Biochemist: A methionine on the target, a bacterial GTP pyrophosphokinase, lies where the first and second helices of our 63-residue minibinder both reach its surface.

The target sequence is: MSTLEKAIGIACKAHKGKKDKAGTSYILHPLRVMMRMDSPREMMVAVMHDVVEDSEKWTLQKLNDEGFDQEVIKAIDALTKRGEETYMEFIERVSQNKIGIKVKLADLEDNMNIMRLGNLTEKDVARIDKYHHAWRFLRKDLQED

The starting binder is: QPVRRFESDEDAFDFFKRIPANPEIALGLLARAVESDDEEDEDEDGLSIVERAAQAVDAYLQQ

Computed backbone of the complex, before any changes:
């Protein structure tokens, strides 16, 4: 079993039964983010970017035990918000990881897609504003590739 | 229908990069196949959950 295949299976099982705001399977979000990546390692990070945050079964150590290399694990760590961080402190930490920047930009773009929302609530507008600010911040750190 | 196996990370990457730019249906098939499986990672033919789901995506993409 390839490590990318393993990553996809882990993410799908970790998010099993979770629904997004539109009532569709949450796993579609990490799969869409994965589809924007340009290497197997970037895809592994993208598809698993919420696994540690969303599942009690998965830790960074368990991902290491499964055979994921340190570049993947470090990027997932960078993409996992810590309880004492403000949102912008978290985004600043993401900006220090090259794979993390790429994955987070795609993540933010997917989350800002209002076409998948039924009604735009005041909470949705506030969340989109926060995401857009983070997105502009990370684009300044991304070199033109 | 040939049985799809992923022999390497590049093989799996190449498969997913061939999914069209508007991948909603293909990814929906993948997600449903993985979510409908039980807790076992491989079937009796030695195919992983992801490999089984990829067969449904292949059939959709070749219609």
């Amino acid at each position: 079993m390839s490590t990318l295949e393993k990553a996809i299976g882990i993410a799908c099982k970790a998010h099993k039964g979770k629904k997004d705001k539109a009532g569709t399977s949450y796993i579609l979000h990490p799969l869409r983010v994965m589809m924007r990546m340009d290497s197997p390692r970037e895809m592994m990070v993208a598809v698993m970017h919420d696994v540690v945050e969303d599942s009690e079964k998965w830790t960074l150590q368990k991902l290491n035990d499964e055979g994921f290399d340190q570049e993947v694990i470090k990027a997932i760590d960078a993409l996992t918000k810590r309880g004492e961080e403000t949102y912008m402190e978290f985004i600043e930490r993401v900006s220090q990881n090259k794979i993390g920047i790429k994955v987070k930009l795609a993540d933010l773009e997917d989350n800002m897609n209002i076409m998948r929302l039924g009604n735009l609530t005041e909470k949705d507008v506030a969340r989109i504003d926060k995401y857009h600010h983070a997105w502009r911040f990370l684009r300044k750190d991304l070199q033109e590739d | 229908q040939p049985v799809r196996r992923f022999e390497s990370d590049e093989d799996a990457f190449d498969f997913f990069k061939r999914i069209p730019a508007n991948p909603e249906i293909a990814l929906g098939l993948l997600a449903r196949a993985v979510e409908s499986d039980d807790e076992e990672d491989e079937d009796e033919d030695g195919l992983s959950i992801v490999e089984r789901a990829a067969q449904a995506v292949d059939a959709y993409l070749q219609q």

How do they meet?

Structural biologist: Every structure and binding effect I describe is computed, and none is measured. That methionine, M35, belongs to a hydrophobic patch with target I8, L31, M34 and M43, covered by binder helices 1 and 2. Binder helix 3 lies against target E5 and I8, and an acidic binder loop passes target K13 and K16. Each step edits the parent sequence, meaning the best design so far.

Biochemist: We begin with E39D, in that acidic loop. E39 only grazes target K13. What does shortening it do?

Structural biologist: Predicted binding is about the same, so the parent sequence stays. D39 forms a salt bridge with K13, but an exposed charge pair may gain little over contact with water.

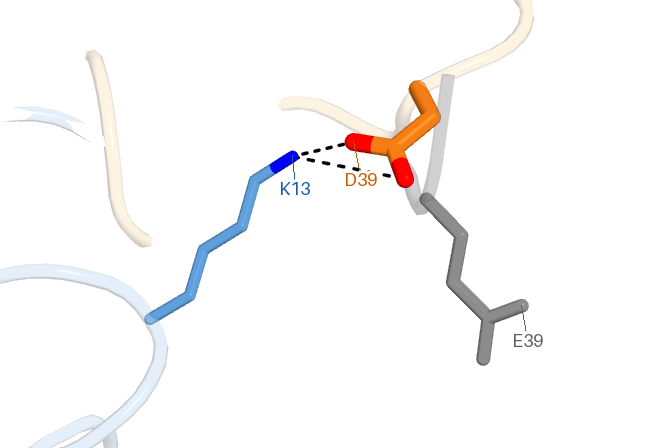
E39D near target K13, with the old binder laid onto the new pose; close-ups show the old side chain gray, the new one orange and target residues blue. Here and below, any dashes link polar atoms that lie close in one sampled model; a bond that most other predictions lack is treated as absent in the text.

Biochemist: In helix 1, D9 hydrogen-bonds to target T3 and the backbone of T3 and L4, and touches T3, P40 and M44. What about D9N?

Structural biologist: The calculation has no real preference, and D9 stays. The neutral asparagine keeps only the L4 backbone bond and the P40 contact, which suggests the charge is dispensable.

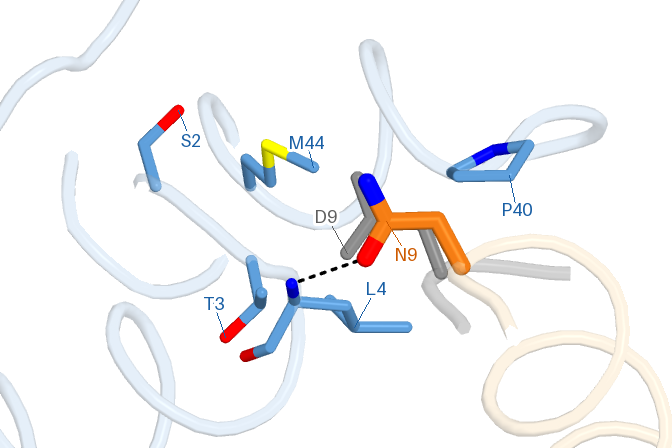
D9N with target S2, T3, L4, P40 and M44.

Biochemist: F13, also in helix 1, rests against target D38, S39, P40 and M43. How does F13L fare?

Structural biologist: It is predicted to weaken binding and is dropped. The variant cannot be placed reliably, so I can only suspect that leucine covers this surface less well than a broad ring.

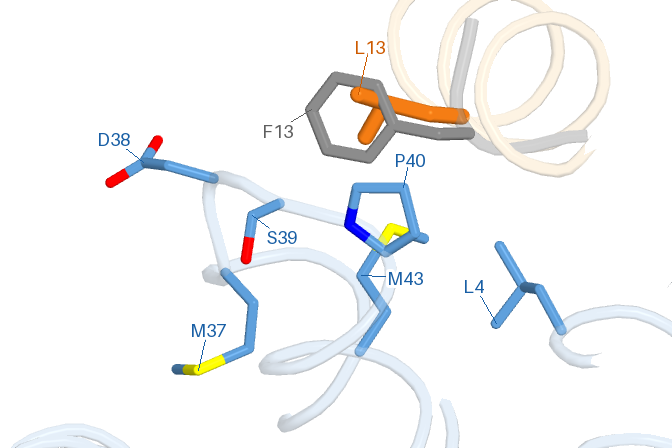
F13L with target residues including D38, S39, P40 and M43.

Biochemist: L30Y puts a phenol in helix 2, where leucine touches target L31. What happens?

Structural biologist: Predicted binding is weaker, so L30 remains. There is no trustworthy pose to inspect. Burying a hydroxyl among hydrophobic residues without a partner could be costly.

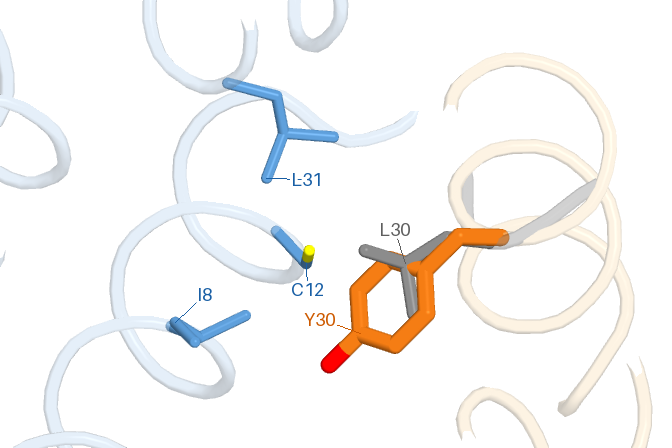
L30Y with target I8, C12 and L31.

Biochemist: Back in helix 1, A12 contacts target L4. And A12V?

Structural biologist: The modelled interaction gets much stronger, and this becomes the parent sequence. V12 still contacts L4. Binder D9 trades packing on target M44 for L4, binder P23 reaches target M35, and binder E51 stops packing against target E5. The added methyl groups probably fill space that alanine leaves empty.

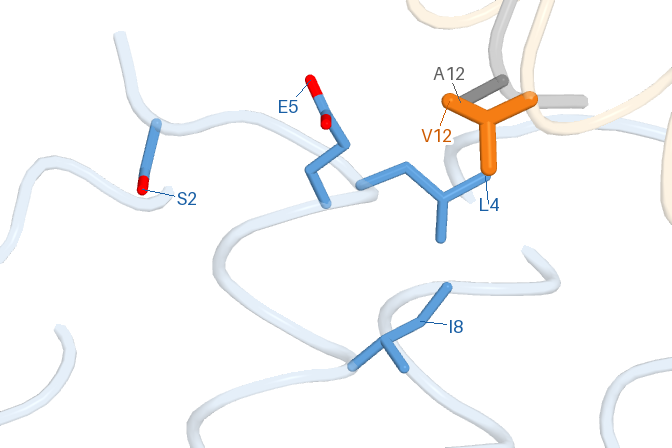
A12V with target S2, L4, E5 and I8.

Biochemist: E51, in helix 3, sits near the like charge of target E5. What comes of E51L?

Structural biologist: Predicted binding hardly moves, and E51 is retained. Leucine only brushes E5, while binder A31 gains target L28, and binder K17 and P23 lose target M43 and M35, respectively. Any relief of repulsion may be small or offset by those shifts.

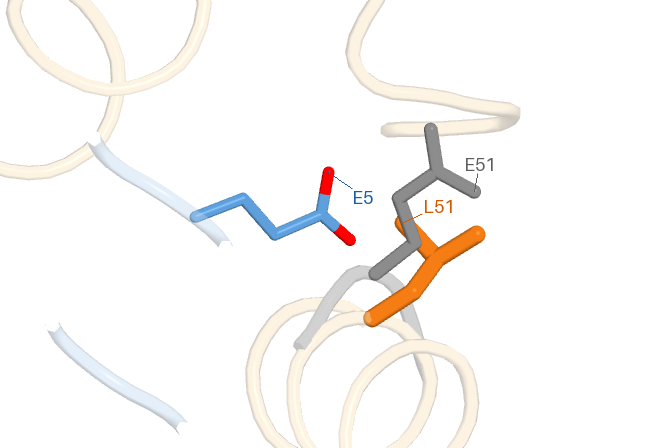
E51L beside target E5.

Biochemist: E40D shortens a loop residue with no lasting target contact. Does it register?

Structural biologist: The modelled interaction is essentially unchanged, so we keep E40. D40 finds no steady partner either, as might be expected for a shorter side chain of the same charge.

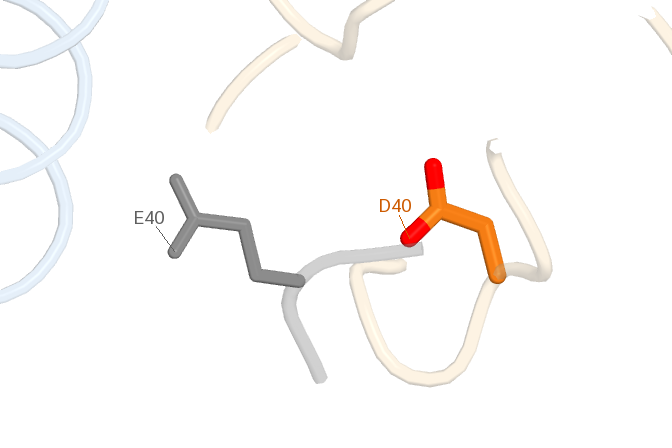
E40D, with the old binder laid onto the new pose and no target residue close enough to draw.

Biochemist: V12L enlarges the valine lying against target L4. Which way does that go?

Structural biologist: It is disfavored by the calculation, and valine stays. Leucine reaches target L4, E5 and I8, but binder K17 loses target M43 and binder P23 loses target M35. The longer side chain may nudge the binder out of its seat, so extra local contact need not mean a better fit.

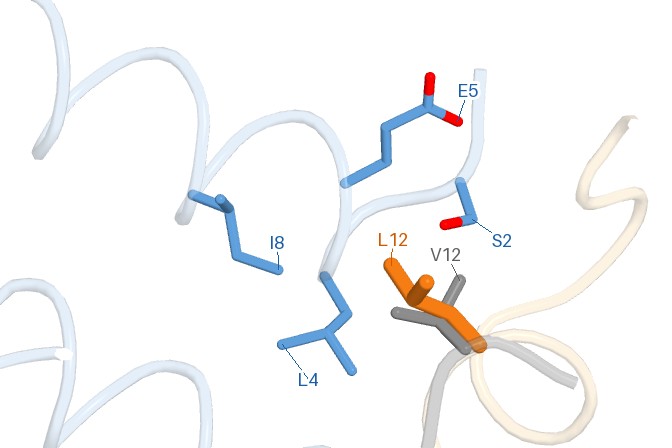
V12L with target S2, L4, E5 and I8.

Biochemist: F6, in the loop before helix 1, lies against target E5. What does F6N do?

Structural biologist: Predicted binding is far weaker, and the edit is discarded. No dependable pose emerges. The ring may cover the nonpolar stem of the glutamate, which a small polar amide would do poorly.

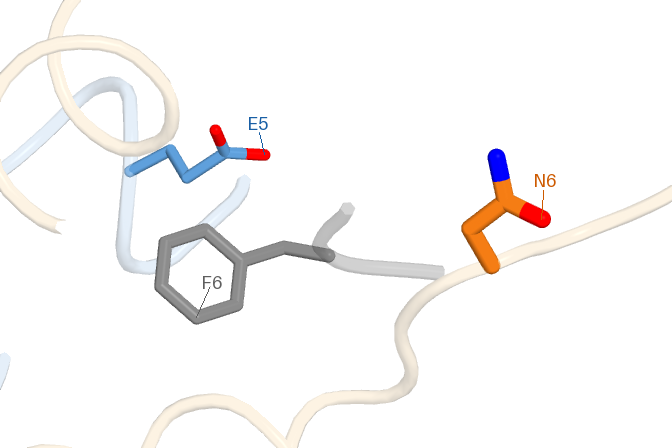
F6N near target E5, with the variant laid onto the earlier design's pose.

Biochemist: And F6V, replacing that same ring on target E5 with a small hydrophobic group?

Structural biologist: The calculation strongly disfavors it, so F6 stays. Valine scarcely reaches E5, and target M43 contacts binder F16 instead of K17. Taken with asparagine, this suggests that the ring's size or shape matters beyond simply being nonpolar.

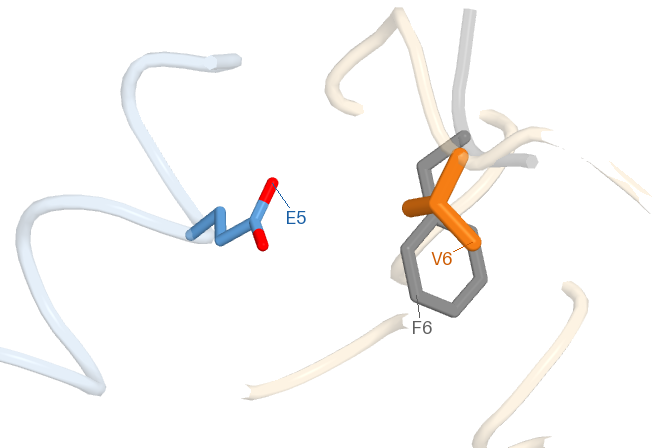
F6V beside target E5.

Biochemist: E10R reverses a charge in helix 1, where the glutamate just skims target P40. What is the effect?

Structural biologist: There is no appreciable change in predicted binding, and the parent sequence stands. Arginine makes no persistent target contact, so the position seems peripheral.

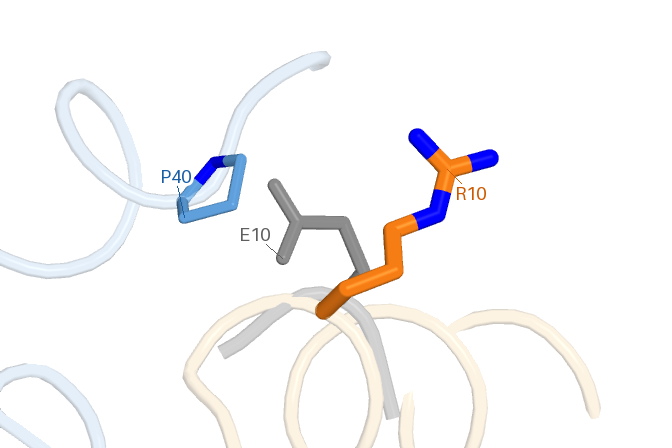
E10R near target P40.

Biochemist: L30F changes the helix 2 leucine that touches target L31. How does it compare?

Structural biologist: It is predicted to strengthen binding greatly, and joins V12 in the parent sequence. F30 spans target I8 and L31. Binder A31 gains target L28, binder E35 moves its hydrogen bond from target K16 to the G17 backbone, and the backbone of binder D37 bonds to K16. The ring probably fills a hydrophobic gap. That points to the hydroxyl as tyrosine's problem, although the tyrosine variant has A12, so the comparison is imperfect.

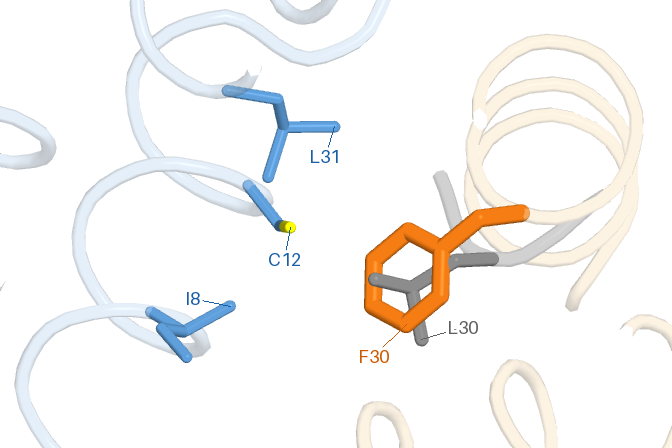
L30F with target I8, C12 and L31.

Biochemist: F13M puts a flexible chain in place of the ring covering target D38, S39, P40 and M43. What follows?

Structural biologist: The modelled interaction gets weaker, so F13 is kept. Methionine holds S39, P40 and M43 but misses D38. Binder K17 also loses its hydrogen bonds to the target backbone at M35 and M37, along with its M43 contact. The rigid ring may help position this stretch of helix 1.

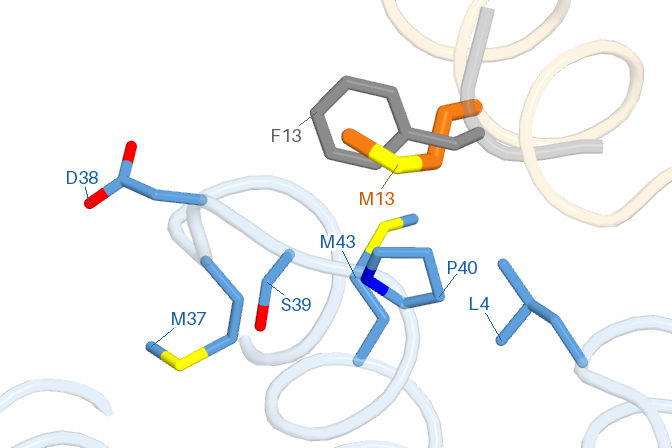
F13M with target residues including M37, D38, S39, P40 and M43.

Biochemist: P20, in the loop between helices 1 and 2, has no stable target contact. What about P20L?

Structural biologist: Predicted binding is much weaker, and proline stays. L20 reaches target M35 and binder L27 gains target L28, while binder P23 loses M35. Those contacts alone don't explain so large an effect. Proline restricts the backbone, so it may hold the loop in a useful shape.

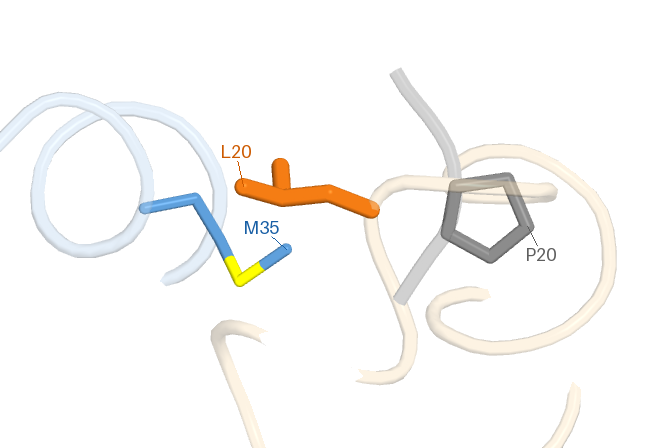
P20L beside target M35.

Biochemist: In helix 3, I49 makes only glancing contact with target K13. Does I49L matter?

Structural biologist: The two come out about level in the calculation, so I49 remains. Leucine does settle against K13, but contact with a flexible lysine probably adds little.

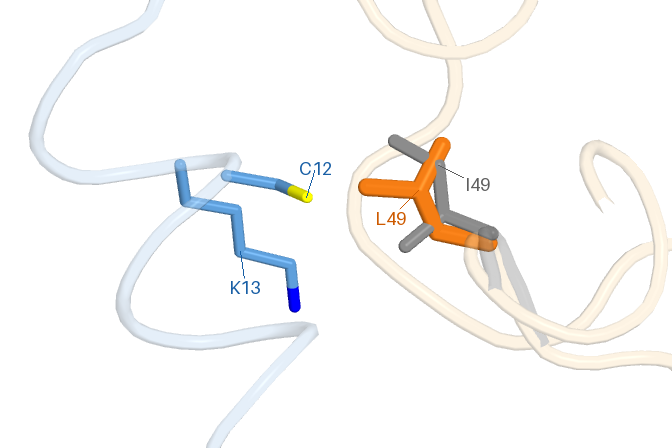
I49L with target C12 and K13.

Biochemist: This step is F13L on the parent sequence carrying V12 and F30. The ring still meets target D38, S39, P40 and M43. What happens in this setting?

Structural biologist: The edit is predicted to weaken binding here too, and is not kept. Leucine touches S39, P40 and M43 but not D38. Target M43 passes from binder K17 to F16, and binder E35 loses its bond to target G17. Like methionine, leucine seems unable to match the ring's coverage.

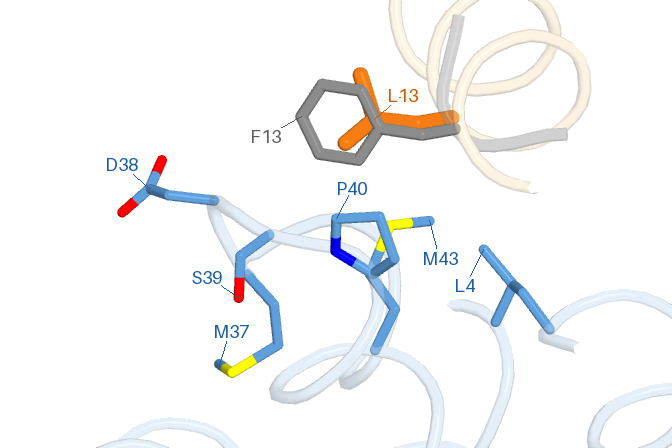
F13L with target L4, M37, D38, S39, P40 and M43.

Biochemist: V12 now touches both target L4 and E5. V12R would put a positive charge near that glutamate. How does it fare?

Structural biologist: The modelled interaction gets far weaker, so valine stays. With no reliable pose, I cannot say whether a salt bridge forms. Arginine is probably too long and too polar for a space where even leucine is disfavored.

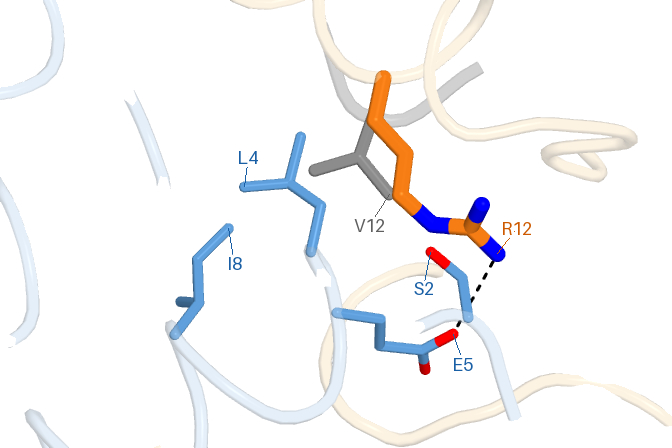
V12R with target S2, L4, E5 and I8.

Biochemist: Which design comes out best overall?

Structural biologist: The one carrying A12V and L30F. Its predicted binding is far stronger than that of the starting binder, and its interface is modelled with confidence.

Its sequence is: QPVRRFESDEDVFDFFKRIPANPEIALGLFARAVESDDEEDEDEDGLSIVERAAQAVDAYLQQ

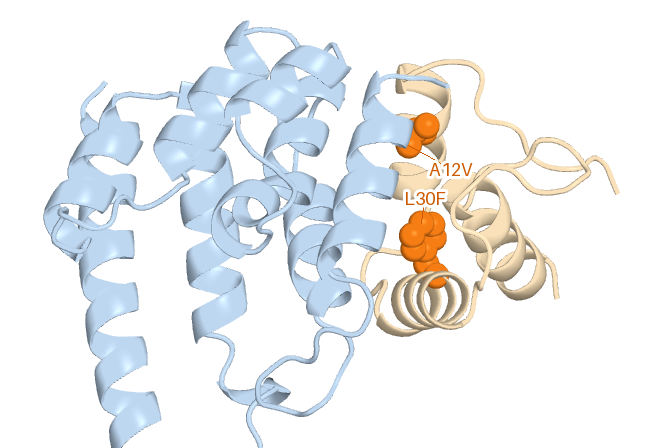
The whole final complex, with the target pale blue, the binder pale orange and the side chains changed by A12V and L30F as orange spheres.

Biochemist: So what does this target want from a binder?

Structural biologist: The predictions favor closely fitted hydrophobic side chains. On the binder, that means valine at 12 against target L4, and phenylalanine at 30 across target I8 and L31, at 6 over target E5, and at 13 against target D38, S39, P40 and M43. They also favor proline over leucine at 20, perhaps for loop shape.

Binder F16, I19, P23 and L27 surround target M35, binder K17 bonds to the nearby target backbone, and binder V34 and V50 meet target C12 and I8, respectively. No edit tests those positions, so their roles rest on the modelled structure alone.

The edits at binder 9, 10, 39, 40, 49 and 51 leave predicted binding about the same, even when they add a salt bridge or remove a like charge. What the predictions advise against is giving up the rings at 6 and 13, putting a long or charged side chain at 12 and, less certainly, bringing a hydroxyl into the hydrophobic site at 30.